The target was a DUF4280 domain-containing protein from Thermoleophilia.

Target sequence: MPPIVTTNATIMCVHGGQVMLVPKQTQVTIQGGSVLCEGDLSGAPIVGCALAPSPGTKPCTTVISTLPGSSAPTVSVLGRPVLLATLSGMTDAVPPGTIMVASPGQATVQA

Starting binder: NNLNASSDEERRKSLIRQIRRYEKFIKIVSGIIARYKRMLREGSEYPEFIKAQLEQDKKLLRMLKQRLKEAKAAL

Backbone model:
């Protein structure tokens, strides 16, 4: 069972950019980090993507969405499924970019 | 109200981590902005693409600075 992802996580695009983590709830925390849930990463800024702008390339600047299977089917916080360390997602880059969890922010609570 | 030192200590530790993250992001974005400005000065092949991303990063920098200010004020 993968760990639940918190705001202490590091989430990166394939080009080395980091996703800016802003939780939609701060009531439920694990080890000082707010739990991230389905929908929390959509629209999140990406900082430091290494792609250069050109006619055929656009760097990652924003997470579009997480992909199916990114959240726990049976664990929710305030009515929203929690995100898991195995999540993946799409960015606004050209060609399309992806994101993944480099570090989940905690490792003791799993779903 | 809950004023025990343990609870307040965890809140302050979390806030300090958030402040450090914003400071790091500001350095990264400022470096990218400087690089794009240099590329435009040196005659980039694709200046309109660089200019578009430069404007996006300037907006991001302003937002990061505002969030850092708010986080420090909450400390």
């Amino acid at each position: 069972m993968p760990p639940i992802v918190t705001t202490n996580a590091t989430i990166m695009c394939v080009h080395g950019g980091q996703v800016m983590l802003v939780p939609k709830q701060t009531q439920v925390t694990i080890q000082g980090g707010s739990v991230l849930c389905e929908g929390d990463l959509s629209g999140a800024p990406i900082v430091g993507c290494a792609l250069a702008p050109s006619p055929g390339t656009k760097p990652c600047t924003t997470v579009i969405s997480t992909l199916p299977g990114s959240s726990a089917p049976t664990v929710s916080v305030l009515g929203r499924p929690v995100l898991l360390a195995t999540l993946s997602g799409m960015t606004d880059a050209v060609p399309p970019g992806t994101i993944m969890v480099a570090s989940p922010g905690q490792a003791t609570v799993q779903a | 109200n809950n004023l025990n030192a343990s609870s307040d200590e965890e809140r302050r530790k979390s806030l300090i981590r958030q402040i450090r993250r914003y400071e790091k992001f500001i350095k990264i974005v400022s470096g990218i902005i400087a690089r794009y400005k240099r590329m435009l000065r040196e005659g980039s092949e694709y200046p309109e693409f660089i200019k578009a991303q430069l404007e996006q990063d300037k907006k991001l920098l302003r937002m990061l600075k505002q969030r850092l200010k708010e986080a420090k004020a909450a400390l």

All structures and binding outcomes here came from computational prediction, and none was measured.

The first mutant combined Y22A and I50L, and its predicted affinity was severely compromised. In the starting binder, Y22 on helix 1 lay against target M20, and I50 on helix 2 against target P53. The mutant had no reliable docked position. Alanine removes a ring well suited to covering methionine, and leucine changes the branching beside the proline, so either swap could have spoiled a nonpolar fit.

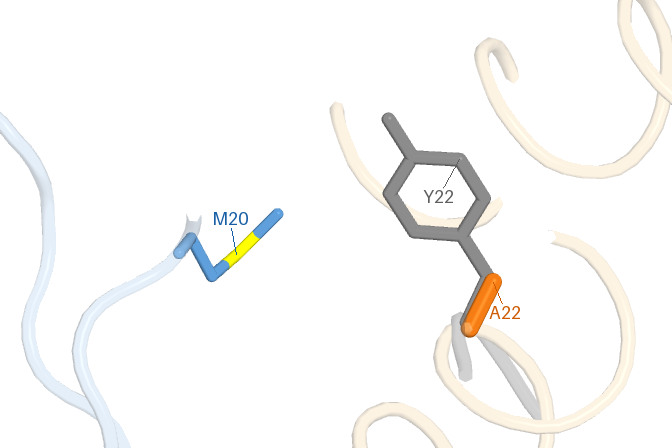
Y22A beside target M20, with the old side chain in gray, the new one in orange and target residues in blue. Throughout, dashed lines are the polar contacts of just the one model drawn; the text counts only contacts that most of the models share.

The binder with S6M was predicted to underperform the starting design by a wide margin. S6, in the loop before helix 1, had no consistent contact with the target, yet the mutant could not be docked with confidence. No lost contact accounted for this.

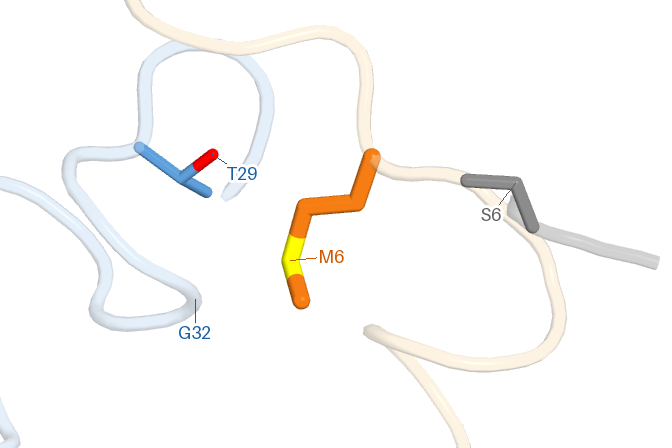
S6M overlaid on the earlier pose, with target T29 and G32.

In predicted binding, the A5L mutant was greatly improved, and it became the best design so far. Neither alanine nor leucine at this loop position held a steady contact with the target. The larger side chain may have influenced how the loop sat, but the contacts left the gain unexplained.

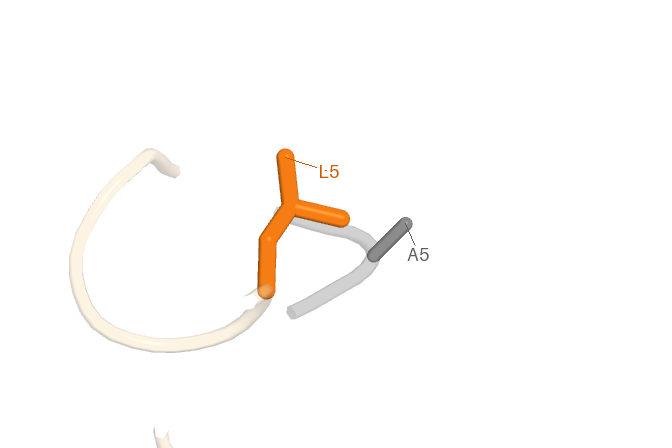
A5L, with no target residue near enough to be drawn.

For S14N with R17Y, the predicted result was a large loss. On binder helix 1, S14 had rested on target G32 and hydrogen-bonded to its backbone, and both S14 and R17 had hydrogen-bonded to target N8. No dependable pose remained. Asparagine and tyrosine can also form hydrogen bonds, but their different reach may have disrupted this polar cluster. The two effects could not be separated.

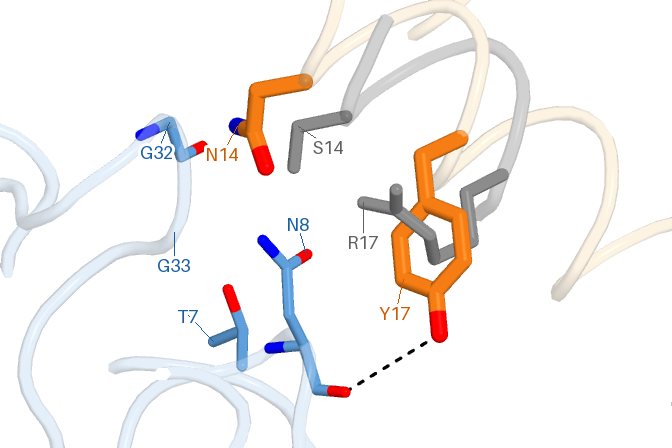
S14N and R17Y with target T7, N8, G32 and G33.

E10Q and I28T, placed together in the best design so far, shifted predicted binding sharply for the worse. Both sat on binder helix 1, E10 against target Q31 and I28 against target V47, and the mutant's placement was uncertain. Threonine puts a hydroxyl where isoleucine offered valine a purely nonpolar surface, a plausible cost, although the charge removed at position 10 could also have mattered.

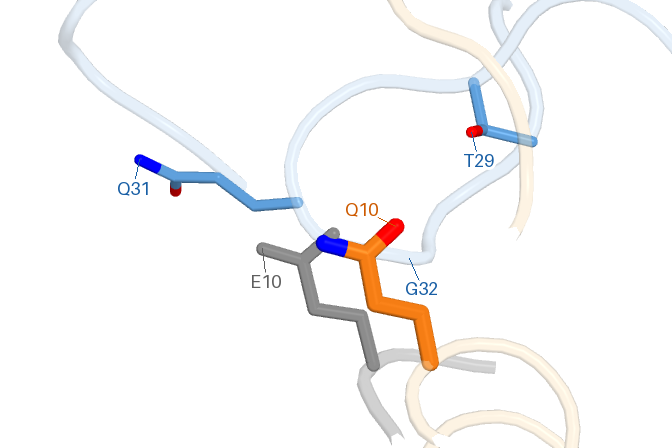
E10Q with target T29, Q31 and G32.

With I32K and Q53E, the binder was predicted to rank above the best design so far, and both swaps were kept. On helix 1, I32 had only grazed target G48, and K32 made no steady contact. On helix 2, Q53 had lain against target P53 and P59, whereas E53 lightly touched target K58 and T61. Attraction between glutamate and that lysine may have helped, though neither swap was tested alone. Elsewhere, binder F25 gained target M20 as Y22 lost it, Y36 left target P53, and R21 lost its hydrogen bond to the target N8 backbone.

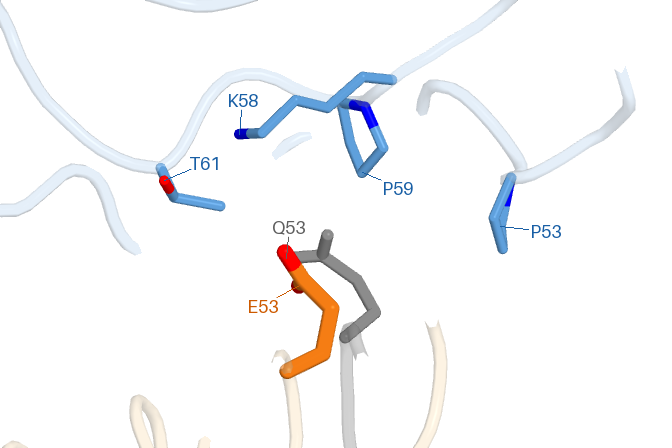
Q53E with target P53, K58, P59 and T61.

Introducing N2Q and S14N gave a much weaker predicted affinity. Binder N2, in the opening loop, had no regular partner on the target, while S14 still bonded to target N8 and the G32 backbone. The mutant had no trustworthy pose. This was the second large loss involving S14N, which cast suspicion on asparagine there, though each time another swap came with it.

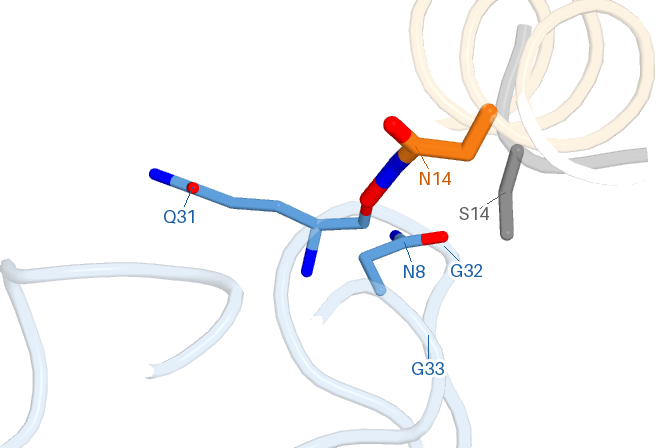
S14N with target N8, Q31, G32 and G33.

The binder with F25L and K32Y fell far short of the best design so far in predicted binding. F25, on helix 1, had spanned target Q18, M20 and V47, while K32 had no lasting contact. The mutant did not dock convincingly. Leucine is hydrophobic but lacks the broad face of a ring and may have covered that patch poorly. A bulky tyrosine at position 32 could also have contributed.

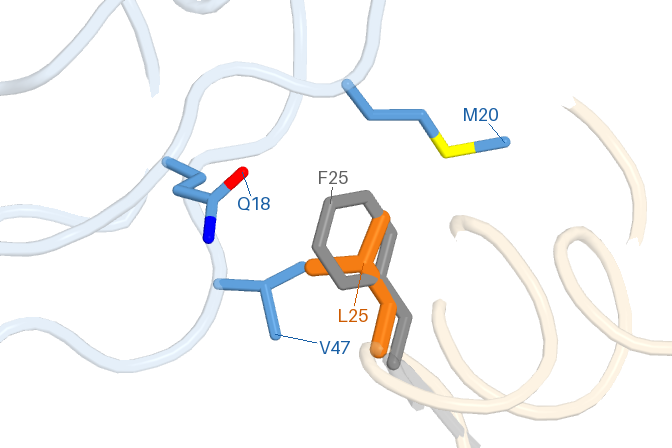
F25L overlaid on the earlier pose, with target Q18, M20 and V47.

S6M was tried again in the current design, and predicted binding was heavily impaired. Here binder S6 had hydrogen-bonded to target T29 and the backbones of Q31 and G32, also resting against Q31. With methionine, no credible pose emerged. Losing the hydroxyl offered a reason in this setting, but could not explain the earlier loss, when S6 had no such bonds.

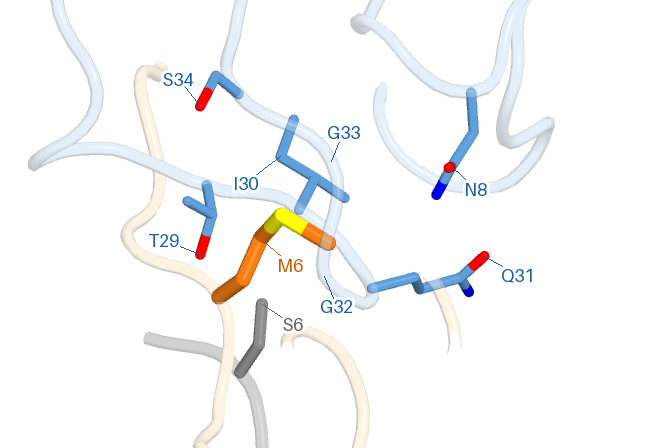
S6M overlaid on the earlier pose, with target N8 and the stretch from T29 to S34.

The predicted outcome for S14L with Q56L was a large loss. Binder S14 had bonded to target N8 and the G32 backbone, and Q56, on helix 2, to target T61. Leucine side chains can form none of these hydrogen bonds, and the mutant's position on the target was unresolved. Removing polar contacts from both helices at once may have been too costly, but the share of each was unknown.

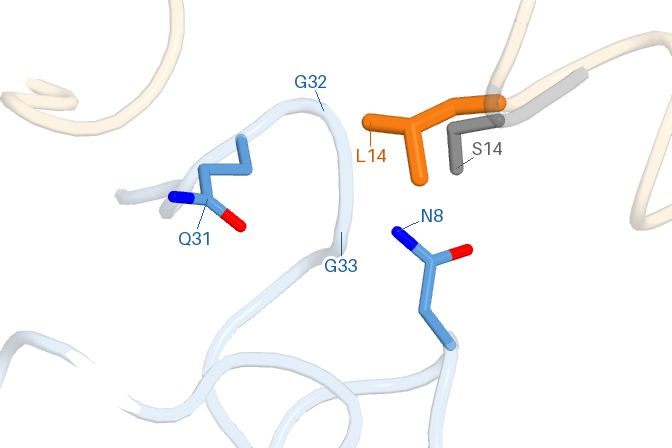
S14L overlaid on the earlier pose, with target N8, Q31, G32 and G33.

E53K and M63L, both on binder helix 2, together moved predicted binding far in the unfavorable direction. E53 had brushed target K58 and T61, and M63 had lain against target M20. The mutant could not be placed reliably. Reversing the charge near K58 may have introduced repulsion, and branched leucine may have fitted M20 less well than flexible methionine.

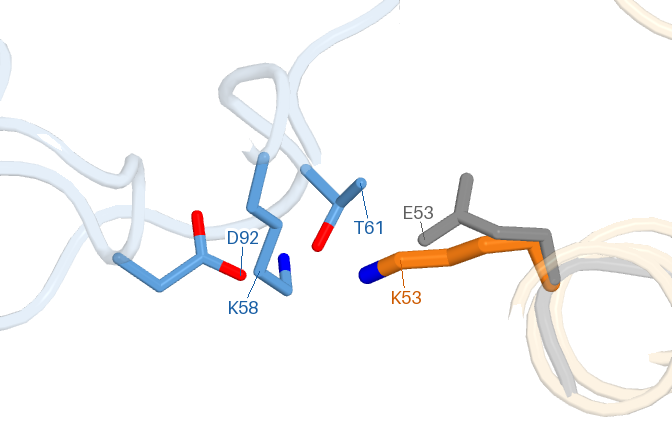
E53K overlaid on the earlier pose, with target K58, T61 and D92.

With L5P and R67K, the binder was predicted to rank far below the best design so far. In the loop, L5 had just reached target T29, and P5 made no steady contact. On helix 2, R67 had lain across target M20 and V22, whereas K67 only grazed V22. The pose shifted, with binder F49 gaining target S54 and P55, I50 gaining target P53, and S6 losing target Q31 and G32. Proline may have constrained the loop, or the shorter lysine may have left M20 less well covered.

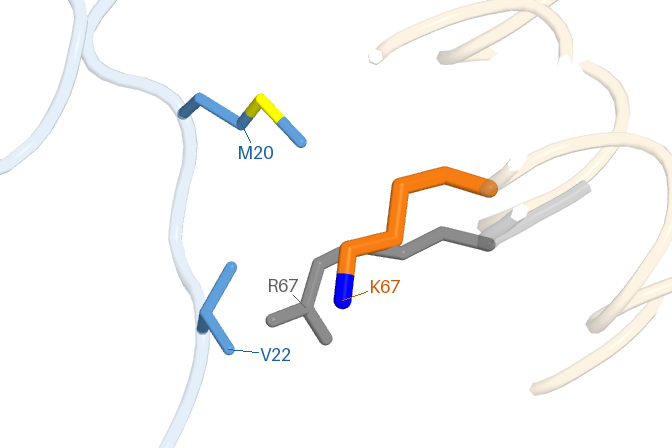
R67K with target M20 and V22.

When S14F and F49V were introduced, predicted affinity was roughly conserved, and neither was kept. Binder F14 gave up serine's hydrogen bonds but lay against target T7, N8, G32 and G33. On helix 2, F49 had touched target P53 and P59, and V49 touched P53 and S54. Binder Y22 regained target M20, Y36 and E53 settled on target P53, and S6 lost target Q31 and G32. Position 14 therefore did not strictly need to be small or polar. A flat ring against the glycines may have compensated in a way that asparagine and leucine could not, though the accompanying swaps differed.

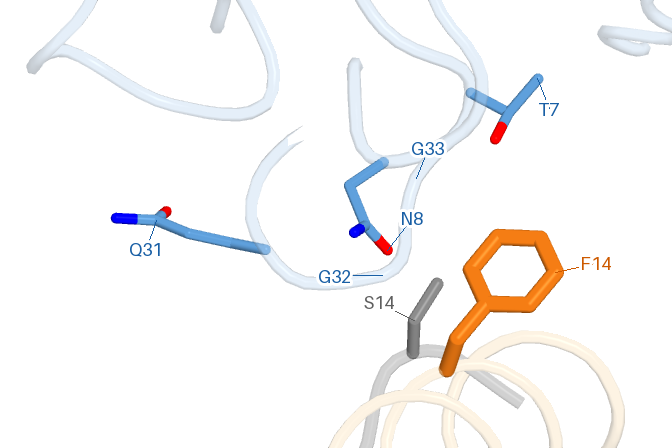
S14F with target T7, N8, Q31, G32 and G33.

The binder with L3Y and I50V was predicted to outbind the best design so far, and both swaps were carried forward. In the loop, L3 had rested on target I30 and V109, but Y3 had no steady contact. On helix 2, I50 had made no consistent contact in this design, and V50 just touched target P53. Binder Y22 and Y36 picked up target M20 and P53 respectively, F49 gained target S54, and F25 lost M20. The smaller valine may have let the helices settle differently, but the gain belonged to the pair.

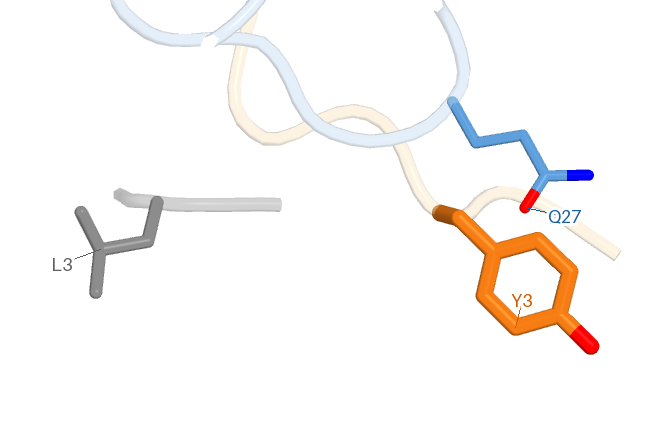
L3Y near target Q27, with the old binder overlaid on the new pose.

In predicted binding, the N4R mutant was impaired, and it was set aside. Binder N4, in the opening loop, had no stable contact, and R4 only skimmed target T29. The long, charged side chain found no clear partner, but the contacts did not show why it did worse.

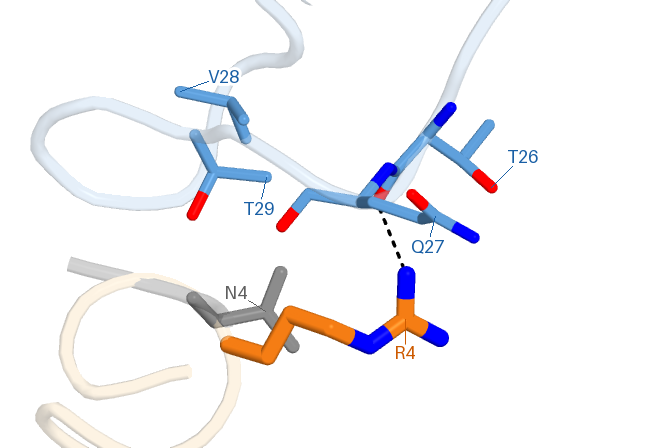
N4R with target T26, Q27, V28 and T29.

S6M, tested on this newer design, again drew a prediction of a large loss. Binder S6 had no persistent target contact here, and the mutant had no reliable pose. Since methionine fared badly whether or not serine had been bonding to the target, an effect on the loop's shape or on the start of helix 1 seemed the more consistent inference.

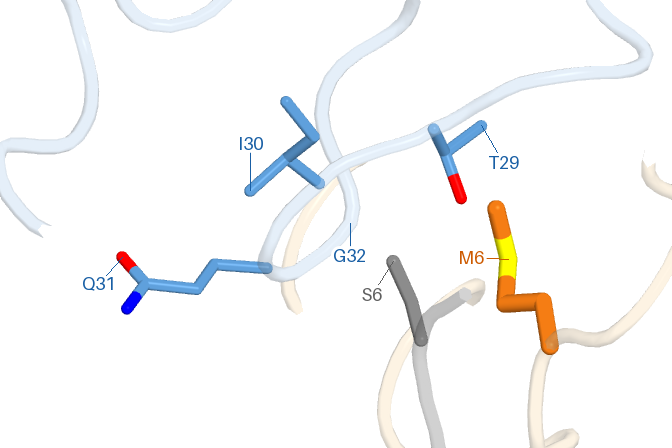
S6M overlaid on the earlier pose, with target T29, I30, Q31 and G32.

Y3L and E10D together left predicted binding about where it was, and they were not adopted. Binder L3 lay against target V28, where Y3 had made no steady contact, and D10 kept E10's contact with target Q31. The shorter acid appeared to be tolerated. Restoring leucine at no evident cost hinted that the earlier gain owed more to I50V than to L3Y, although E10D clouded the comparison.

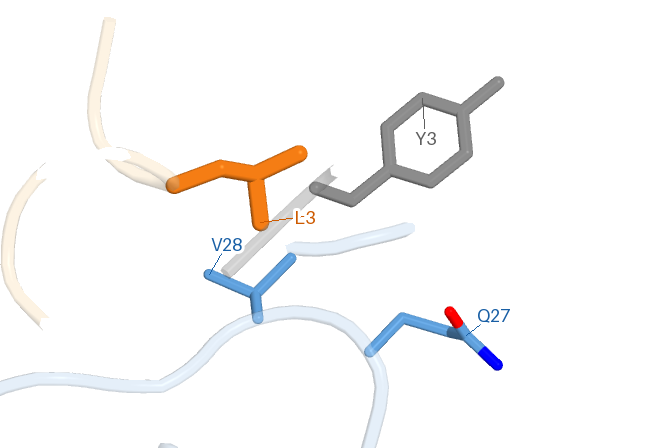
Y3L near target Q27 and V28, with the old binder overlaid on the new pose.

The best design overall carried L3Y, A5L, I32K, I50V and Q53E. It was predicted to bind far better than the start, with a confidently modelled interface.

Final binder: NNYNLSSDEERRKSLIRQIRRYEKFIKIVSGKIARYKRMLREGSEYPEFVKAELEQDKKLLRMLKQRLKEAKAAL

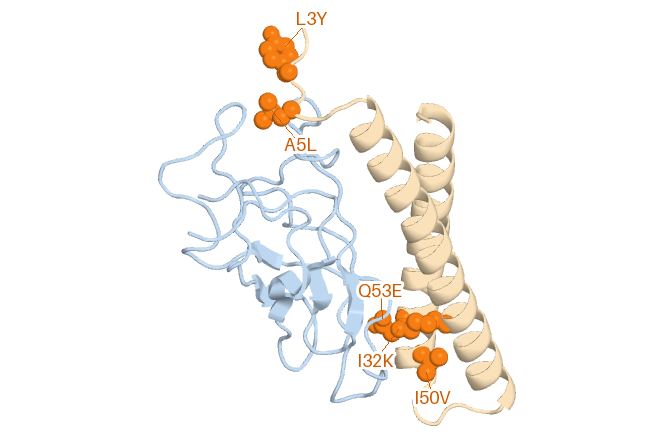
The final complex, with the target in pale blue, the binder in pale orange and the side chains changed from the start as orange spheres.

For this target, the predictions favored broad, largely nonpolar coverage of two patches. Around target M20, binder Y22, M63, L64 and R67 covered the methionine, while F25, I28 and L60 met the neighboring V47, and L60 and M63 met P45. On the target loop from P53 to P59, binder Y36, Y46 and F49 supplied rings to lie against prolines, with E53 alongside. Valine was tolerated at binder position 49 in one pair of swaps, and was part of a gain at 50.

Hydrogen bonds completed the final model: binder S14 to target N8 and the G32 backbone, R21 to the A9 backbone, K32 to the C49 backbone, and Q56 to T61. The predictions supported serine or possibly phenylalanine at binder position 14, and an acid at 10 beside target Q31. In the opening loop they favored leucine at 5 and serine at 6, for reasons the contacts did not settle.

The clearest swap to avoid was S6M, followed by N4R, both tested alone. The predictions also argued against shrinking binder Y22, F25, I28 or R67, replacing R17 or M63, and placing proline at 5, asparagine or leucine at 14, lysine at 53 or leucine at 56, although each of those warnings rested on paired swaps.